Side-chain replacements in a minibinder against a Clostridium WYL domain protein

Our target is a WYL domain-containing protein from Clostridium, possibly a single domain of it.

Target sequence: MDGTDWITKELVPVIIKIDKSLKDRIIERFGEENIIAQDEDNYIAKYPIVDSEEGYNVFLRFGSKCEVIEPTSVRENFKKYLMEIMDIYK

Starting minibinder: SREESEKIIAKRMKQVDAIFDRAARVRARVRRSGSEKDRAELRALIRLIKKGPEVLKYEIGIMFPDGEGSEKMERKFRRRSGNWRVRLRFLESQ

Folding the sequences together gives this model.
């Protein structure tokens, strides 16, 4: 199909832990079906990203209210990205 | 700009619709002929149909950052995605 190269983008389904105050944002963006579990303070949801700085910035806009849980590779890559940012403020 | 982003997303939604339309035509051929060539084409189109909406979800998140206007685009996408899910169930049915 001509003009559909954008569909080939490689997405990774990421498991996130999100503060319940963010629930409405996750529902608006991905639908209620993407909330897969919860505890007292948090929801667990799925969220697709490209495993890249562009993708990690999706989570950065939520600040400390969103934690990447899985896959471990994305969690560690995001952590590395955060450390690089923190190094600027030394 | 927001206007340019809206045009890009609208075009991509139409491209997904076009893939659905082609898949429906190929499915009709599969039901008539049963050829393996047509079945392979249908499977390939269904893979695109499943992947396209997920990429759109991500790109809407990038192009429409949280804040003003993002809710409207997200509601539009959810409505369209719901329709696409119904069409996909039909394509995969016997």
């Amino acid at each position: 199909m001509d003009g559909t190269d954008w569909i080939t983008k490689e997405l990774v389904p990421v498991i996130i832990k999100i503060d319940k105050s963010l629930k409405d944002r996750i529902i608006e963006r991905f639908g209620e079906e993407n909330i897969i579990a919860q505890d007292e303070d948090n929801y667990i949801a799925k969220y697709p990203i490209v495993d890249s700085e562009e993708g990690y910035n999706v989570f950065l806009r939520f600040g400390s209210k969103c934690e990447v849980i899985e896959p471990t590779s994305v969690r560690e890559n995001f952590k590395k990205y955060l450390m690089e940012i923190m190094d600027i403020y030394k | 700009s927001r206007e340019e982003s809206e045009k890009i997303i609208a075009k991509r939604m139409k491209q997904v619709d076009a893939i659905f339309d082609r898949a429906a035509r190929v499915r009709a051929r599969v039901r008539r002929s049963g050829s393996e060539k047509d079945r392979a084409e249908l499977r390939a189109l269904i893979r695109l149909i499943k992947k396209g909406p997920e990429v759109l979800k991500y790109e809407i998140g990038i192009m429409f950052p949280d804040g003003e206007g993002s809710e409207k685009m997200e509601r539009k996408f959810r409505r369209r995605s719901g329709n696409w899910r119904v069409r996909l169930r039909f394509l995969e049915s016997q």

The structures and binding effects we discuss may be plausible, but all are computed and none is measured.

We begin with K51Y. In the binder's second helix, K51 lies against target I7 and T8 and hydrogen-bonds to the T8 backbone. Predicted binding is essentially unchanged. The tyrosine keeps I7, reaches target L11, and bonds to the backbone of K9 and L11 instead. This looks like an even trade, and we keep the lysine.

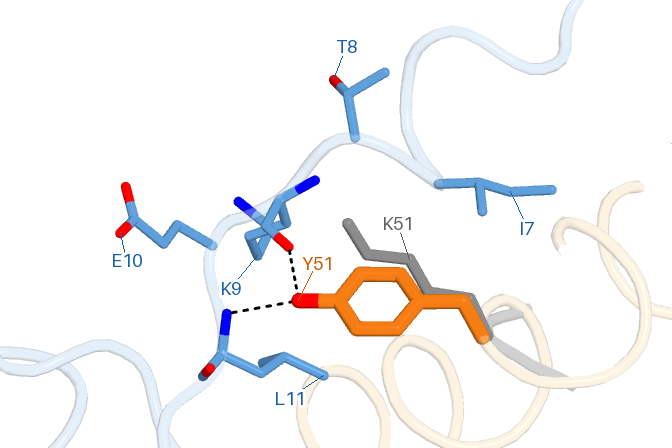
K51Y beside target I7, T8, K9 and L11, with the old side chain gray, the new one orange and target residues blue. These views use one predicted model apiece and draw its polar contacts as dashes; the description keeps to bonds found in a majority of the models.

Now take R12L, in the first helix, where the arginine rests on target W6. The replacement is computed to be favorable. Leucine rests on the same tryptophan, while small shifts elsewhere bring binder Y58 against target E54. A nonpolar side chain is a reasonable partner for an indole ring, but the contacts do not really explain the gain. This becomes the best design so far.

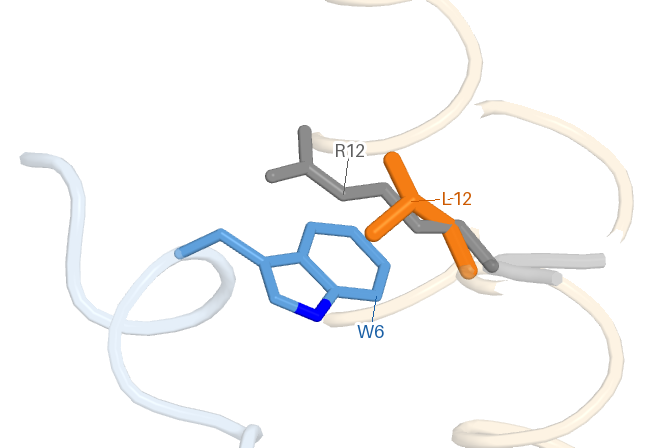
R12L next to target W6.

The next candidate is Q15I+R22F+Y58I+E71Y. Binder Q15 hydrogen-bonds to target G3 and W6, R22 touches M1, and E71 sits against E28. Binder Y58 nestles among target L11, I49, V50, E54 and G55, with hydrogen bonds to the last two. Predicted binding is sharply reduced, and no reliable bound arrangement emerges. Losing the well-connected tyrosine is a plausible cause, though we cannot separate it from the other replacements. We keep none of them.

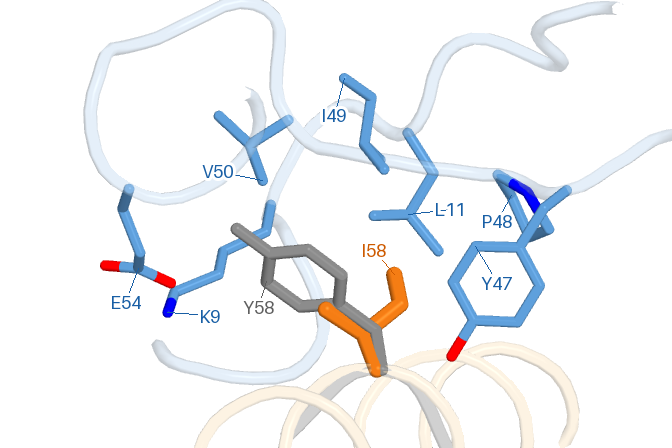
Y58I, overlaid on the earlier design's pose, near target L11, I49, V50 and E54.

With L12R+K57D, we restore the arginine where leucine touches target W6, and reverse the charge of a second-helix lysine that pairs with target E33. The modelled interaction gets stronger. R12 still lies on W6, while D57 forms a salt bridge with target R29 and hydrogen-bonds to target Y47. Since leucine was earlier preferred at 12, the aspartate is the likelier source of the gain, although it is not tried alone. Both replacements carry forward.

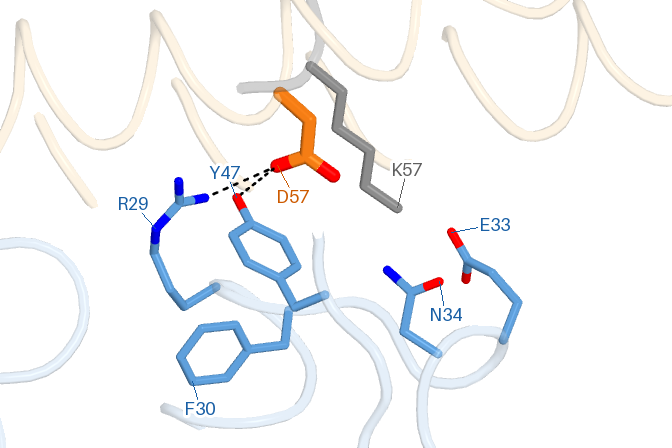
K57D with target R29, E33 and Y47.

Consider S5K+S70F. Binder S5 has no lasting contact with the target, and S70, in the third helix, only grazes target R61. This pair is computed to be unfavorable. K5 finds no partner either. F70 settles against target E28 and R29, but binder D57 loses its bonds to R29, so the ring may be disturbing a useful polar arrangement. We set the pair aside.

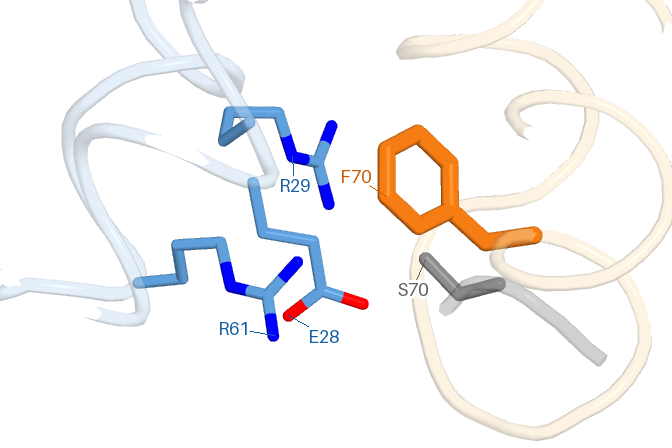
S70F near target E28, R29 and R61.

Then comes A18H+I19G+L48N+D66E. Binder I19 leans on target M1, and the others make only glancing contacts: A18 with M1, L48 with M1 and I7, and the loop residue D66 with R61. The modelled interaction gets much weaker. Neither H18 nor G19 holds on to the target, while N48 and E66 remain marginal. Glycine can destabilize a helix, and asparagine removes nonpolar surface, so both the fold and the cover around M1 may suffer. No single replacement can be blamed, and all are dropped.

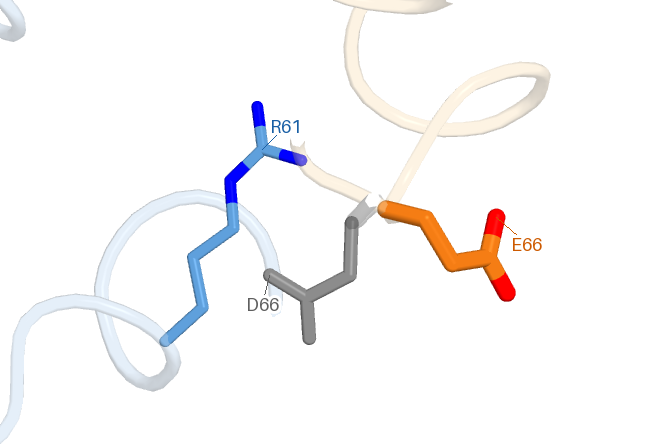
D66E beside target R61.

What about S70F alone, replacing just the serine that brushes target R61? Predicted binding is reduced. The ring again lies on target E28 and R29, and this time binder D57 loses its packing against Y47, as does binder Y58 against K9. So S70F is unfavorable here without S5K, perhaps because its bulk unsettles contacts made by the second helix. The serine stays.

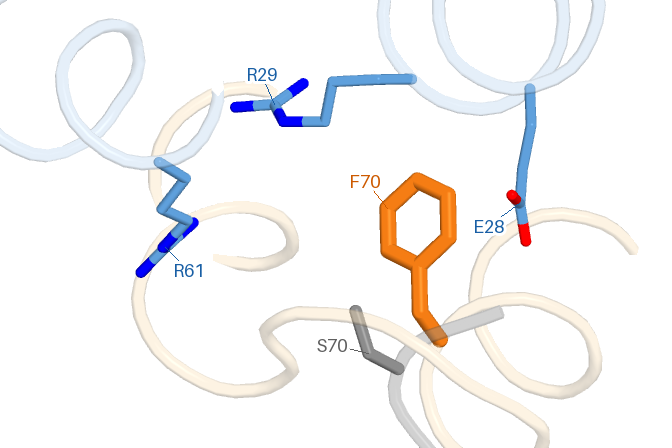
S70F as a single replacement, with target E28, R29 and R61.

We turn to G61N+I62V+S70F+E71R. At the end of the second helix, binder G61 scarcely reaches target R29, and I62 touches target E54 and V58. S70 skims target R61, and E71 sits near the like charge of target E28. Together, the replacements are computed to be favorable.

N61 builds a hydrogen-bond network with target R29, Y47 and R61. V62 keeps the E54 contact and bonds to R61 through its backbone. F70 again covers E28 and R29, and R71 turns a repulsion into a salt bridge with E28. Binder D57 gives up its bonds to R29, a loss that N61 may now cover. That could explain why F70 is tolerated here, but the credit belongs to the group, and we carry all of it forward.

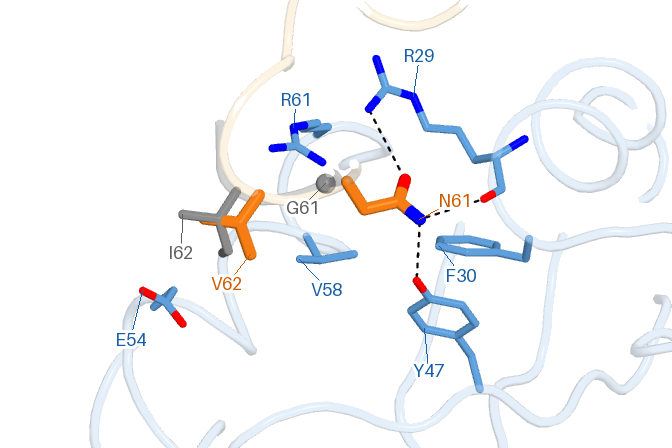
G61N and I62V among target R29, Y47, E54, V58 and R61.

R47A removes a long, charged side chain from the second helix, one with no stable target contact. The modelled interaction stays about the same. Alanine makes no contact either, as we might expect outside the interface, and R47 is retained.

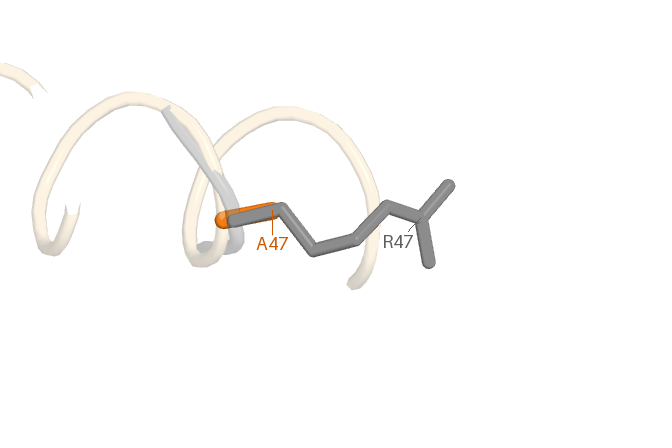
R47A, with no target residue close enough to be drawn.

D66E lengthens an acidic loop residue that now just brushes target R29. Predicted binding is effectively unchanged. Glutamate also only brushes R29, so the extra reach apparently secures no steady salt bridge. We stay with aspartate.

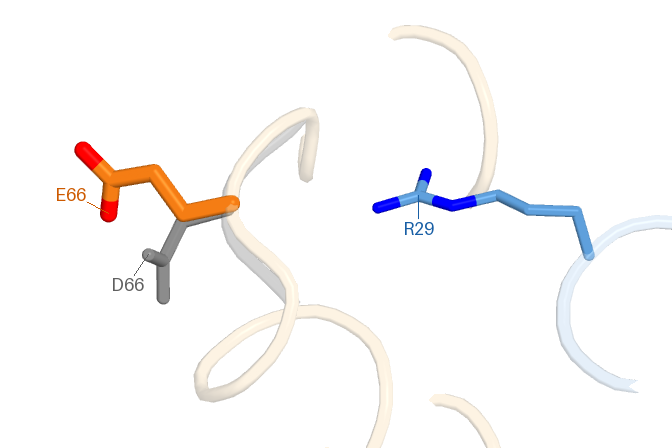
D66E near target R29.

Next is Y58D, at the tyrosine that lies among target L11, I49, V50, E54 and G55. This is computed to be strongly unfavorable. Aspartate keeps only the L11 contact and puts a negative charge near target E54, while binder D57 loses its bonds to Y47. New salt bridges from binder D66 to target R25 and R29 do not compensate. Lost packing and charge repulsion probably act together, and we keep the tyrosine.

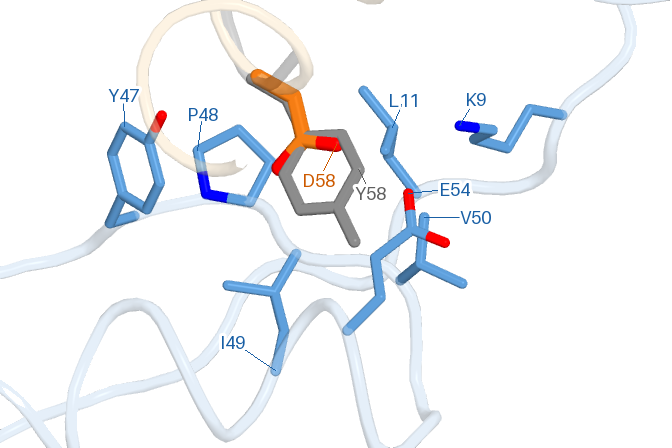
Y58D among target L11, I49, V50 and E54.

In D66Y, the loop aspartate at the fringe of target R29 becomes an aromatic residue. The computed effect is neutral. Tyrosine engages R29 no more closely, which suggests that this position is too peripheral for its chemistry to matter much. D66 remains.

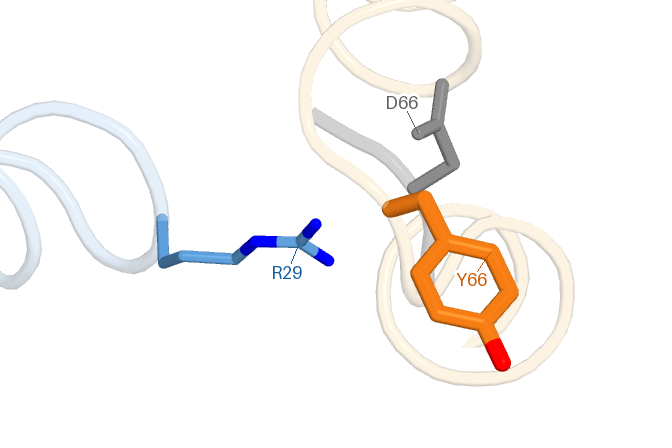
D66Y near target R29.

R12Y returns us to the arginine lying on target W6. The modelled interaction is about as strong as before. Tyrosine also rests on W6, and binder E59 picks up packing against target K9. Arginine, leucine and tyrosine all reach the tryptophan, so the site seems permissive, with no evident bonus for a ring. We keep R12.

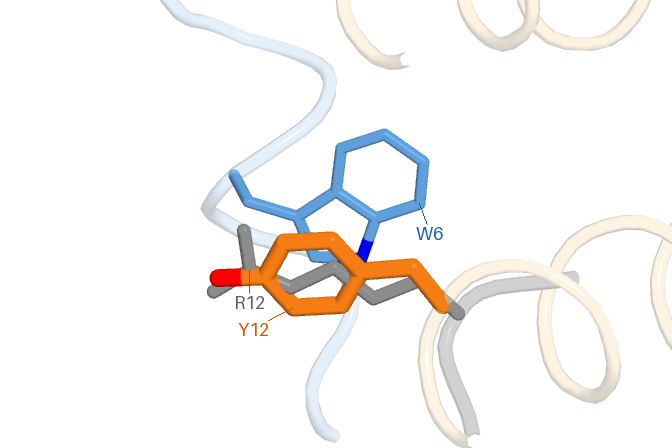
R12Y next to target W6.

With Y58E, a longer acid replaces the tyrosine that spans target L11, I49 and V50 and bonds to E54 and G55. Predicted binding is greatly reduced. Glutamate touches L11 and forms a salt bridge with target K9, but it loses the rest of the packing and the hydrogen bonds, and it too sits near the negative E54. Evidently one ion pair cannot stand in for a well-fitted ring. Y58 stays.

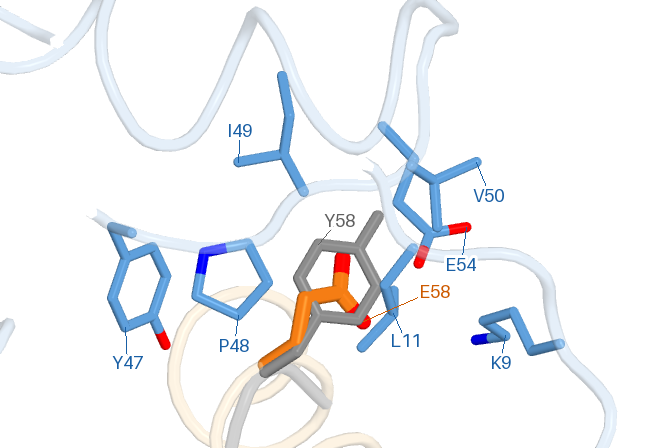
Y58E among target K9, L11, I49, V50 and E54.

G52A adds a methyl group in the second helix, where glycine hardly touches target W6 and I7. Predicted binding is improved. Alanine fits against both residues, and binder L48 now makes firmer contact with I7. The methyl probably fills a small hydrophobic gap, and alanine also favors a helix more than glycine does. This is now the best design so far.

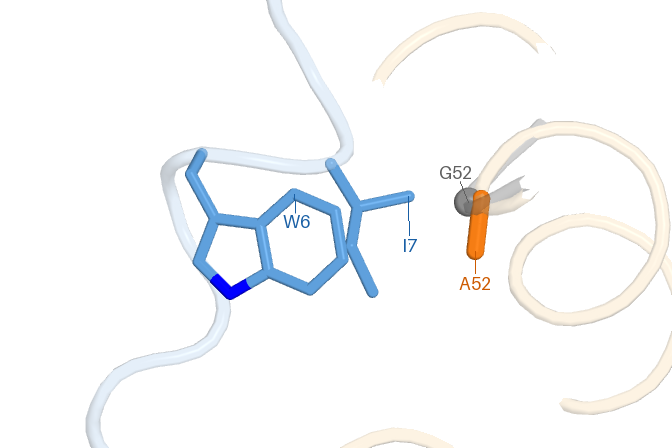
G52A against target W6 and I7.

Now consider Q15M+A52D+L56I+D66E. Binder Q15 hydrogen-bonds to target G3 and W6, A52 sits against W6 and I7, L56 touches W6, and D66 lies at the edge of R29. The combination is computed to be highly unfavorable, and the binder finds no convincing placement. D66E was neutral earlier, so suspicion falls on the replacements around W6. Burying an aspartate, losing the glutamine's hydrogen bonds and reshaping the leucine could each contribute. None is kept.

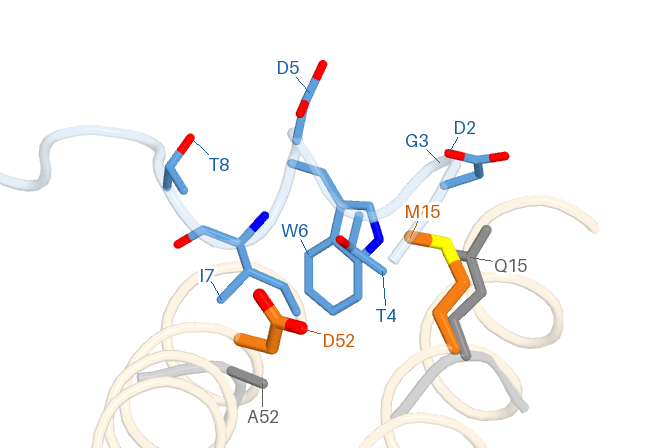
Q15M and A52D, overlaid on the earlier design's pose, near target G3, W6 and I7.

The best design overall is therefore the one carrying G52A+K57D+G61N+I62V+S70F+E71R. Its predicted binding is greatly improved over the start, and its interface is modelled with confidence.

Final sequence: SREESEKIIAKRMKQVDAIFDRAARVRARVRRSGSEKDRAELRALIRLIKKAPEVLDYEINVMFPDGEGFRKMERKFRRRSGNWRVRLRFLESQ

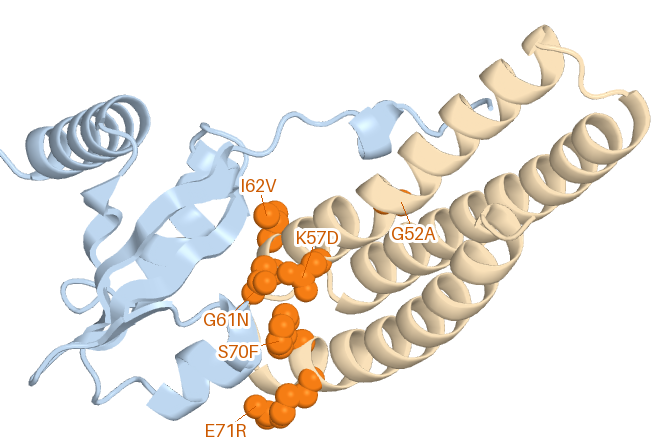
The final complex, with the target pale blue, the binder pale orange and side chains that differ from the start as orange spheres.

So what does this target want? Around target M1, W6 and I7, the predictions favor close nonpolar cover from binder V16, I19, L48, V55 and L56, with a small alanine at 52 and hydrogen bonds from Q15. Among target L11, I49, V50 and E54, they favor tyrosine at binder 58, offering both a broad ring and hydrogen bonding. Along target E28, R29, Y47 and R61, they favor polar, complementary partners: D57, N61 and R71, in combination with V62 and F70. Binder positions 12, 47, 51 and 66 allow some freedom.

The predictions argue against an acid at binder 58 and against F70 without its accompanying replacements. Less certainly, because these changes come only in groups, they also discourage a charge at 52, the loss of Q15, and stripping nonpolar side chains from 19 and 48.